Mutating a minibinder against a Lautropia GST N-terminal domain-containing protein

The target is a GST N-terminal domain-containing protein from Lautropia.

Target sequence: MKLYVSPTSPYGRICLARALLLGRNDLSLQMVDPWQNPPELEAINPLSQIPVLVLDDGKTAVPGTLPICLYLGGAMPPAAELSAISQTHALLEMLIQIVKLVRFKAPDTADHPLVARSVTALKRALAQVPAFDGNSQAWPDVMLAVVLLTVKLRRPEEFEAAARPDTKAAVEAFTATSLAKKTAPEALAATKATTVGEL

Starting binder sequence: SSEEEKEEKNKKLIEKLSKMNLKEFKEFMYEKYGVNEDSDELEELYKEFKAKWDELSKSGKLTEDNYKVLYLLIQQFLGF

A model of the two together, with the target as the first chain:
């Protein structure tokens, strides 16, 4: 199997963290930059989006963060875990919507009204995230930590305003973990690893 | 190899960006990537890029790793 990711995508970081937690040391890695429209990515995903997992037949492509994480886990998770990872993924989707609407709007225009609506929703969700241990190696906690760190990095004012002190502390603790360091954009951009086990 | 071609393409991009003022950088990022020219985030990216360029280029010729660090700033800004 081969996982296609970029060094800088939180979606790819979630998949890499899942593979590391599962001990999937033999999983092959391919770093790509979707903005460069690489032919090898377009051949397996015509949308030129990451992450994508190519299965052991070398032909079946599985695009999408949650489908990849579920496939690597081998079984349907319990309802409580499924609910937690789905809500965490939706939080990331809301963050990325805000970033896209602001970063790529037409010049000399006001923000789209969806920006204010989406910021309100993001802040409400941030205030209600479950408590978690930033040093946890439980998959739902790690996924939540990656997403919350991404919110902190991409929308720091919303994170500082709405996240509880325990949430902020847990995110900070996560950044010091081996898993966070191995999956950090700087580490992934510098790596020569061709498998998860080499990270 | 295709990795060597990607690295050379990235070096050329970085060298081009290093010669730009803020106005030229904003116009380039809009034309190439569709980034909002009026974004405070884009101006902060320019400042960070120029500061890092100045730091890494002090000793003369940039290394391969120096180009990767500079490219990461752009890639992180564009990443989803």
């Amino acid at each position: 199997m081969k996982l296609y990711v970029s060094p800088t995508s939180p979606y790819g970081r979630i998949c890499l963290a899942r593979a590391l937690l599962l001990g999937r040391n033999d999983l092959s890695l391919q770093m790509v930059d979707p903005w460069q429209n690489p032919p090898e990515l377009e051949a397996i995903n015509p949308l030129s989006q990451i992450p994508v997992l190519v299965l052991d037949d070398g032909k079946t492509a599985v695009p999408g963060t949650l489908p990849i994480c579920l496939y690597l886990g081998g079984a349907m998770p319990p309802a409580a875990e499924l609910s937690a990872i789905s809500q965490t993924h939706a939080l990331l989707e809301m963050l990325i919507q805000i970033v896209k609407l602001v970063r790529f709007k037409a010049p000399d225009t006001a923000d789209h009204p969806l920006v204010a609506r989406s910021v309100t929703a993001l802040k409400r969700a941030l205030a209600q995230v479950p408590a978690f241990d930033g040093n946890s190696q439980a998959w739902p906690d790690v996924m939540l930590a990656v997403v919350l760190l991404t919110v902190k990095l991409r929308r720091p004012e919303e994170f500082e305003a709405a996240a509880r002190p325990d949430t902020k502390a847990a995110v900070e603790a996560f950044t010091a973990t081996s898993l966070a360091k191995k999956t950090a954009p700087e580490a992934l951009a510098a790596t020569k690893a061709t498998t998860v086990g080499e990270l | 190899s295709s990795e060597e071609e990607k690295e050379e393409k990235n070096k050329k991009l970085i060298e081009k960006l290093s010669k730009m003022n803020l106005k030229e950088f904003k116009e380039f990022m809009y034309e190439k990537y569709g980034v909002n020219e009026d974004s405070d985030e884009l101006e902060e990216l320019y400042k960070e890029f120029k500061a890092k360029w100045d730091e890494l280029s002090k000793s003369g010729k940039l290394t391969e790793d120096n180009y990767k660090v500079l490219y990461l700033l752009i890639q992180q800004f564009l990443g989803f």

All structures and outcomes here are computed predictions, with no binding measurements behind them.

Trial 1. The starting binder, our first baseline, receives Y33F, V35F and L72K. Its Tyr33 (helix 2) rests against target Trp35, Val35 (the following loop) against target Phe104, and Leu72 (helix 4) against target Pro185, Glu186 and Ala189. The result is a large predicted loss. No reliable binding arrangement emerges; a charge beside the nonpolar Pro185 and Ala189 may be costly, but the three effects cannot be separated.

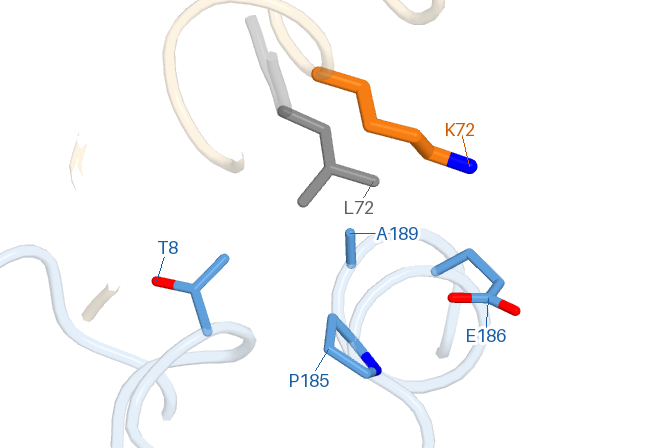
L72K, with the old side chain gray, the new one orange, and target Thr8, Pro185, Glu186 and Ala189 blue. Throughout, dashed lines are the polar contacts of just the one model drawn; the discussion ignores those that don't recur across predictions.

Trial 2. D38T, E41I and F80W come together. Loop residue Asp38 hydrogen-bonds to the target's Asp108 backbone, Glu41 (helix 3) forms a salt bridge with target Arg103, and the terminal Phe80 nestles against target Ile96, Lys100 and Phe104. The variant underperforms in silico and cannot be placed with confidence. Lost polar contacts or the larger ring could be responsible.

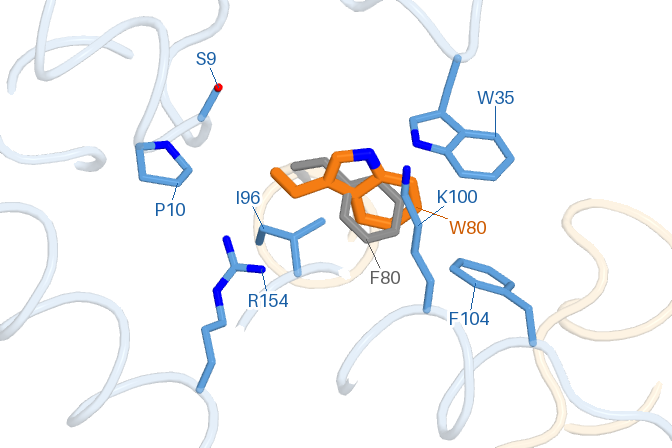
F80W among target Ile96, Lys100 and Phe104.

Trial 3. Y33F is paired with L72I, again changing the side chains that meet target Trp35 and the Pro185 patch. The calculation disfavors the pair, and its placement is uncertain. Both mutations are conservative, which suggests that the tyrosine hydroxyl, the shape at position 72, or both matter.

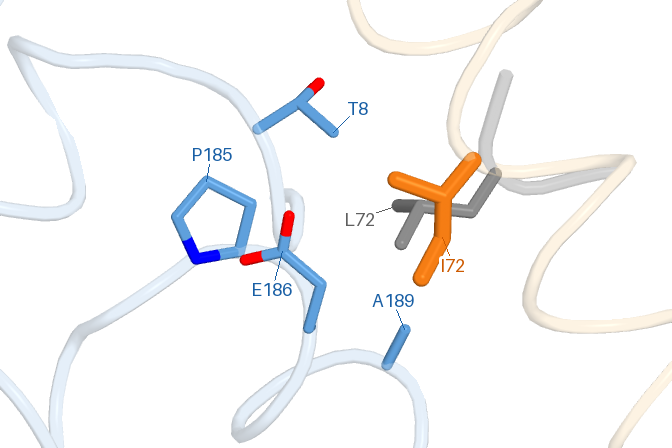
L72I beside target Pro185, Glu186 and Ala189.

Trial 4. E3K in helix 1 joins Q75A and L78Y in helix 4. Glu3 has no steady target contact, Gln75 touches target Pro7 and Thr8, and Leu78 leans on target Trp35. The set is predicted to be very damaging. No dependable complex results; trimming Gln75 may remove useful packing, though no mutation is isolated.

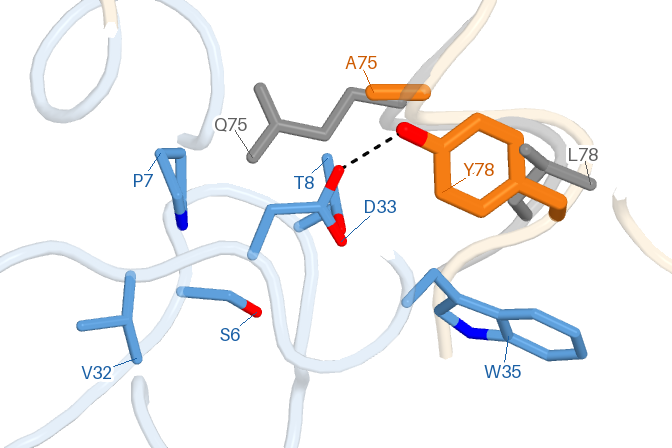
L78Y and Q75A near target Pro7, Thr8, Asp33 and Trp35.

Trial 5. E37P replaces a loop glutamate that makes no lasting contact with the target. It is predicted to be advantageous and enters the baseline. Pro37 lies against target Pro107, as the binder's Asp38 now does too. Proline probably supplies a compact nonpolar surface while stiffening the loop.

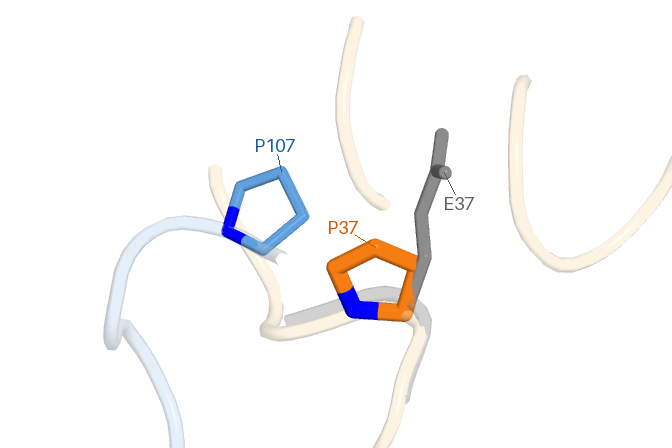
E37P with target Pro107.

Trial 6. N36S alters a loop asparagine that touches target Lys105 and shares a backbone hydrogen bond with target Arg103. The mutation is predicted to be tolerated, with essentially no change, so the baseline keeps Asn36. Serine preserves both contacts and adds a hydrogen bond to the Lys105 backbone, which apparently brings little by itself.

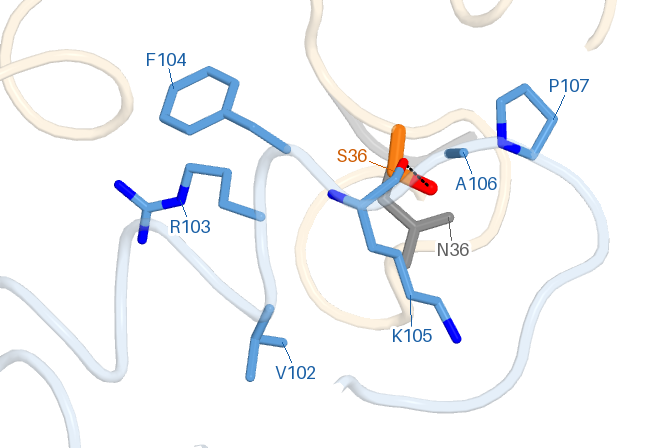
N36S alongside target Arg103, Phe104 and Lys105.

Trial 7. P37N and L78A replace the side chains resting on target Pro107 and Trp35, respectively. The calculation strongly disfavors them and yields no trustworthy complex. A plausible cause is the loss of nonpolar packing at two sites, since asparagine is polar and alanine is short.

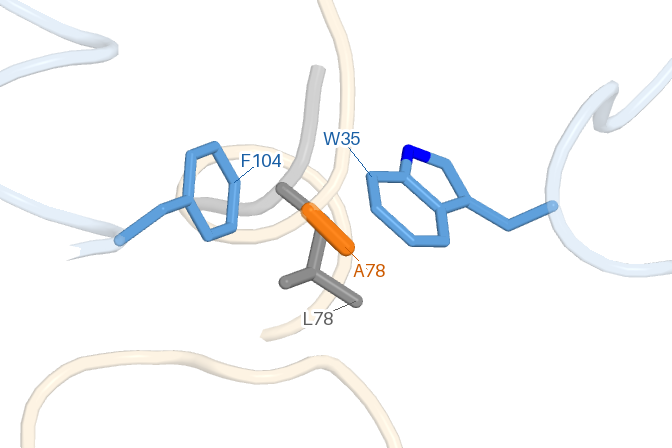
L78A with target Trp35 and Phe104.

Trial 8. The mutations are K6N, L78F and F80K. Lys6 (helix 1) pairs with target Glu40, Leu78 meets target Trp35, and Phe80 occupies the target's Ile96, Lys100 and Phe104 site. A large predicted loss follows, with the binding geometry unresolved. Lysine seems ill suited to a greasy site that already carries positive charge, though the other mutations may contribute.

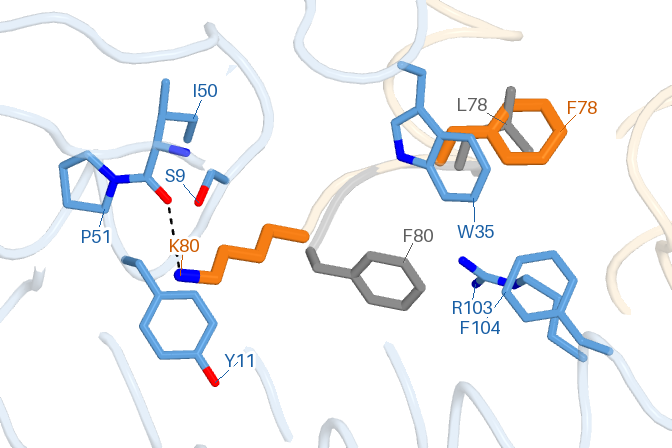
F80K and L78F near target Ser9, Trp35, Arg103 and Phe104.

Trial 9. P37T exchanges only the loop proline that contacts target Pro107. It underperforms in silico, and Pro37 stays. Threonine merely grazes Pro107, supporting the idea that the proline ring contributes through packing, rigidity or both.

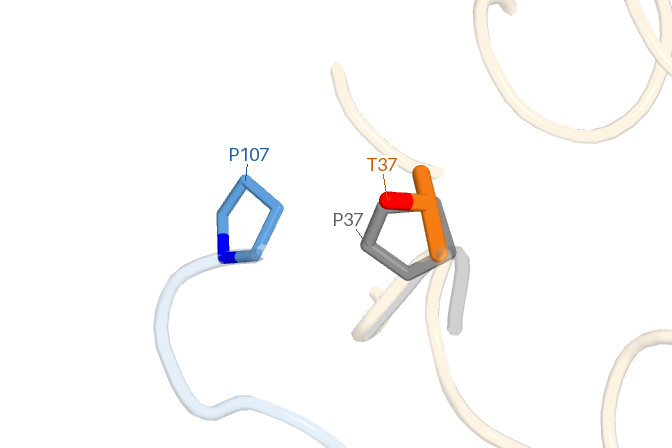
P37T next to target Pro107.

Trial 10. E41A changes the salt-bridge partner of target Arg103, and F80Y adds a hydroxyl to the ring against target Ile96, Lys100 and Phe104. Together they are predicted to be severely damaging. Ala41 makes no steady contact, while Tyr80 keeps Lys100 and meets target Trp35 but leaves Ile96 and Phe104. Binder Gln75 also loses its contact with target Pro7 and its hydrogen bond to Thr8. Both the missing salt bridge and a hydroxyl that resists burial may be involved.

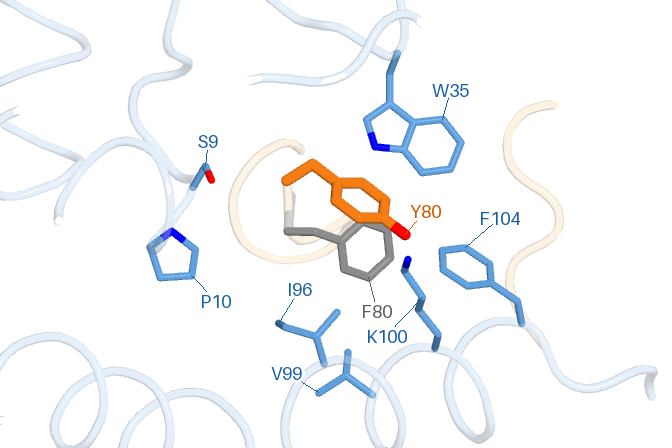
F80Y amid target Trp35, Ile96, Lys100 and Phe104.

Trial 11. S39N changes a loop serine with no steady partner, and Q76N shortens a helix 4 residue touching target Thr8. The pair gives a predicted loss. Asn39 only brushes target Val102 and Arg103, while Asn76 retains Thr8 and gains a backbone hydrogen bond to target Arg154. Binder Asp38 loses its contact with target Pro107, so a disturbed loop may outweigh the new bond.

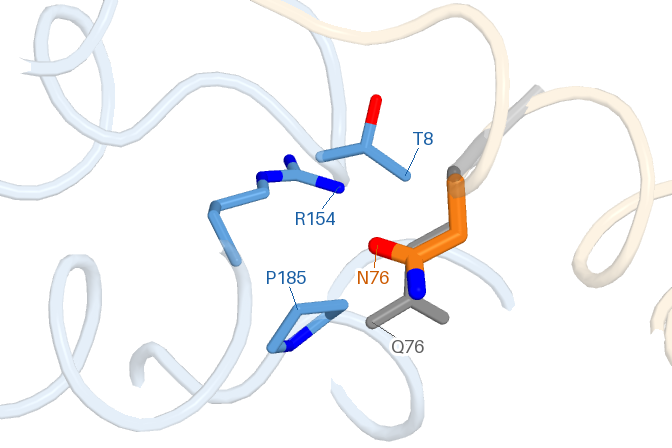
Q76N with target Thr8, Arg154 and Pro185.

Trial 12. Y33Q, E41K and L72E alter the residues facing target Trp35, Arg103 and the Pro185 patch, respectively. The variant underperforms badly in silico, leaving no credible placement. Repulsion is a reasonable suspect, since Lys41 would face target Arg103 and Glu72 would approach target Glu186; an aromatic contact is removed as well.

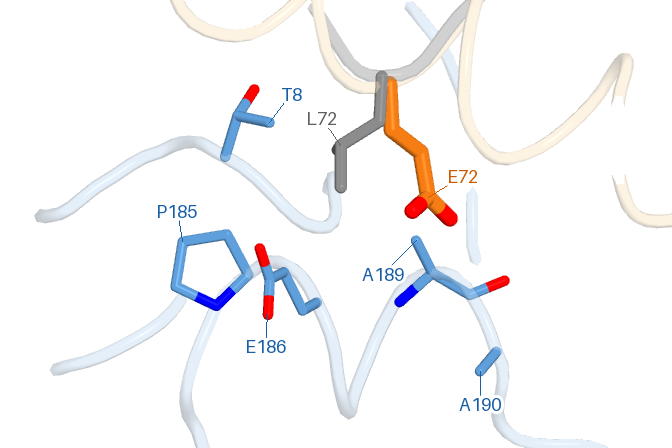
L72E laid onto the earlier design's pose, near target Pro185, Glu186 and Ala189.

Trial 13. N36I and Q76W replace the loop residue against target Arg103 and Lys105 and the helix 4 residue against target Thr8. They are heavily disfavored by the calculation. With no reliable complex, I can only suggest that branched isoleucine strains the loop or that tryptophan is too bulky.

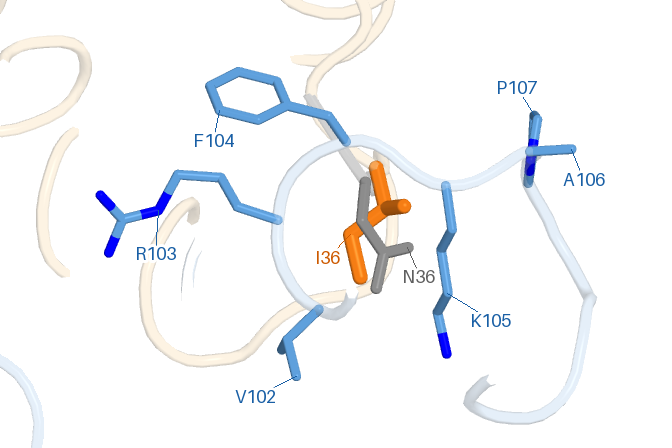
N36I beside target Arg103, Phe104 and Lys105.

Trial 14. D38Y accompanies Y71K. Asp38 touches target Pro107 and bonds to the backbone of the like-charged Asp108, while Tyr71 (helix 4) hydrogen-bonds to target Asp33 and Gln36. The combination is predicted to be damaging. Tyr38 contacts Pro107 and Asp108, Lys71 forms a salt bridge with Asp33, and binder Leu78 reaches target Phe104. However, the Gln36 bond disappears and binder Gln75 stops packing against target Pro7 and Thr8, perhaps because helix 4 sits less well.

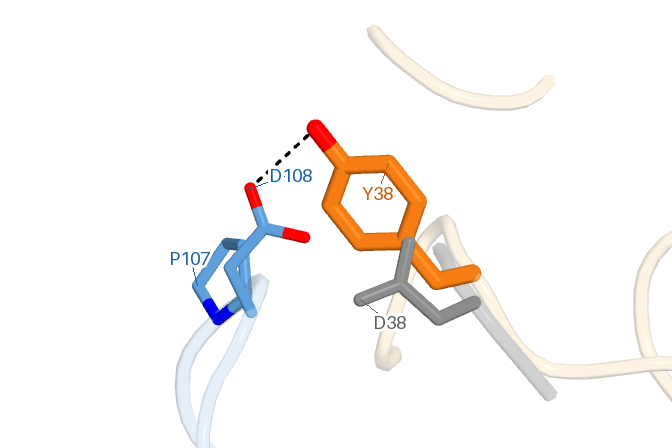
D38Y with target Pro107 and Asp108.

Trial 15. N36S is combined with S39D in the loop, where Asn36 contacts target Arg103 and Lys105 and Ser39 has no steady partner. This is a predicted gain, and both mutations join the baseline. Ser36 again bonds to the Lys105 backbone, and Asp39 forms a salt bridge with Arg103. Binder Val35, Tyr71 and Gln76 add contacts with target Arg103, Asp33 and Arg154, respectively. Since N36S alone is neutral, Asp39 probably makes the difference, possibly with help from Ser36.

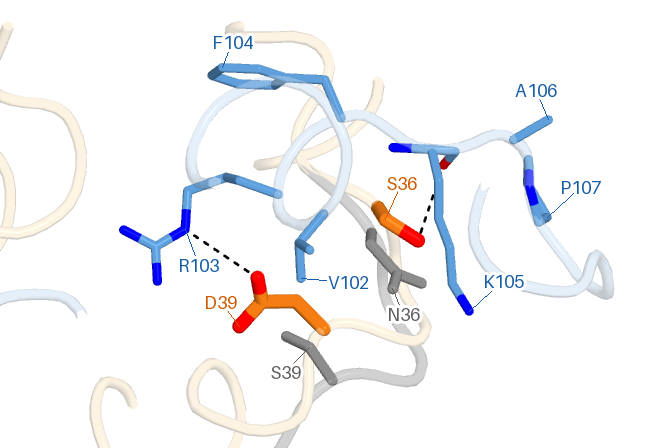
N36S and S39D along target Val102 to Pro107.

Trial 16. L72F, Q76M and L78Y all fall in helix 4. Leu72 touches target Glu186 and Ala189, Gln76 meets target Thr8 and Arg154, and Leu78 rests on target Trp35. The variant outperforms the baseline in silico, and all three are kept. Phe72 additionally reaches target Thr8 and Pro185, Met76 adds Pro185, and Tyr78 still covers Trp35 but hydrogen-bonds to target Asp33 instead. A backbone bond to Thr8 passes from binder Gln75 to Gly79, and the packing of binder Tyr71 against Asp33 and Phe80 against Trp35 is lost. Broader nonpolar coverage and the new hydroxyl bond may explain the gain, but credit belongs to the set. L78Y also appears in trial 4, so that loss cannot simply mean tyrosine never fits.

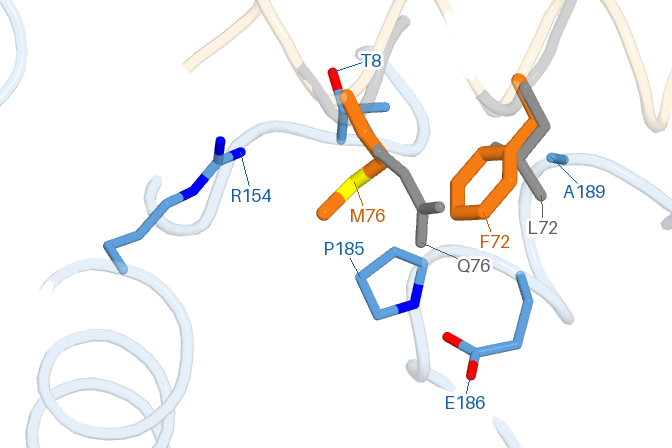
L72F and Q76M with target Thr8, Arg154, Pro185, Glu186 and Ala189.

The best design is that of trial 16, a large predicted gain over the start with a confidently modelled interface. It carries N36S, E37P, S39D, L72F, Q76M and L78Y.

Final binder sequence: SSEEEKEEKNKKLIEKLSKMNLKEFKEFMYEKYGVSPDDDELEELYKEFKAKWDELSKSGKLTEDNYKVLYFLIQMFYGF

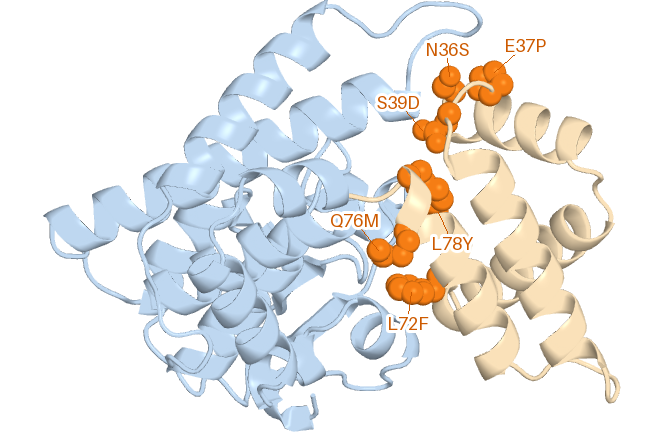
The whole final complex, with the target pale blue, the binder pale orange and the side chains that differ from the start as orange spheres.

The predictions favor a binder that holds this target mainly through the loop after helix 2 and through helix 4 with its tail. In and beside the loop, they favor proline at 37 against target Pro107, acidic side chains at 39 and 41 around target Arg103, and a small polar residue at 36 whose backbone pairs with that arginine. Tyr33 and Val35 supply packing against target Trp35 and Phe104.

Along helix 4, the favored combination places hydrophobic Phe72 and Met76 over target Thr8 and Pro185, keeps Gln75 against Thr8, and offers target Asp33 hydrogen bonds from tyrosines at 71 and 78. Position 80 fares best as phenylalanine, among target Ile96, Val99, Lys100 and Phe104.

The predictions argue against replacing Pro37. With less certainty, because these mutations come only in groups, they also discourage charge at 72, removing the acid at 41, replacing Tyr33 or Tyr71, trimming 75 or 78 to alanine, and making 80 larger or more polar.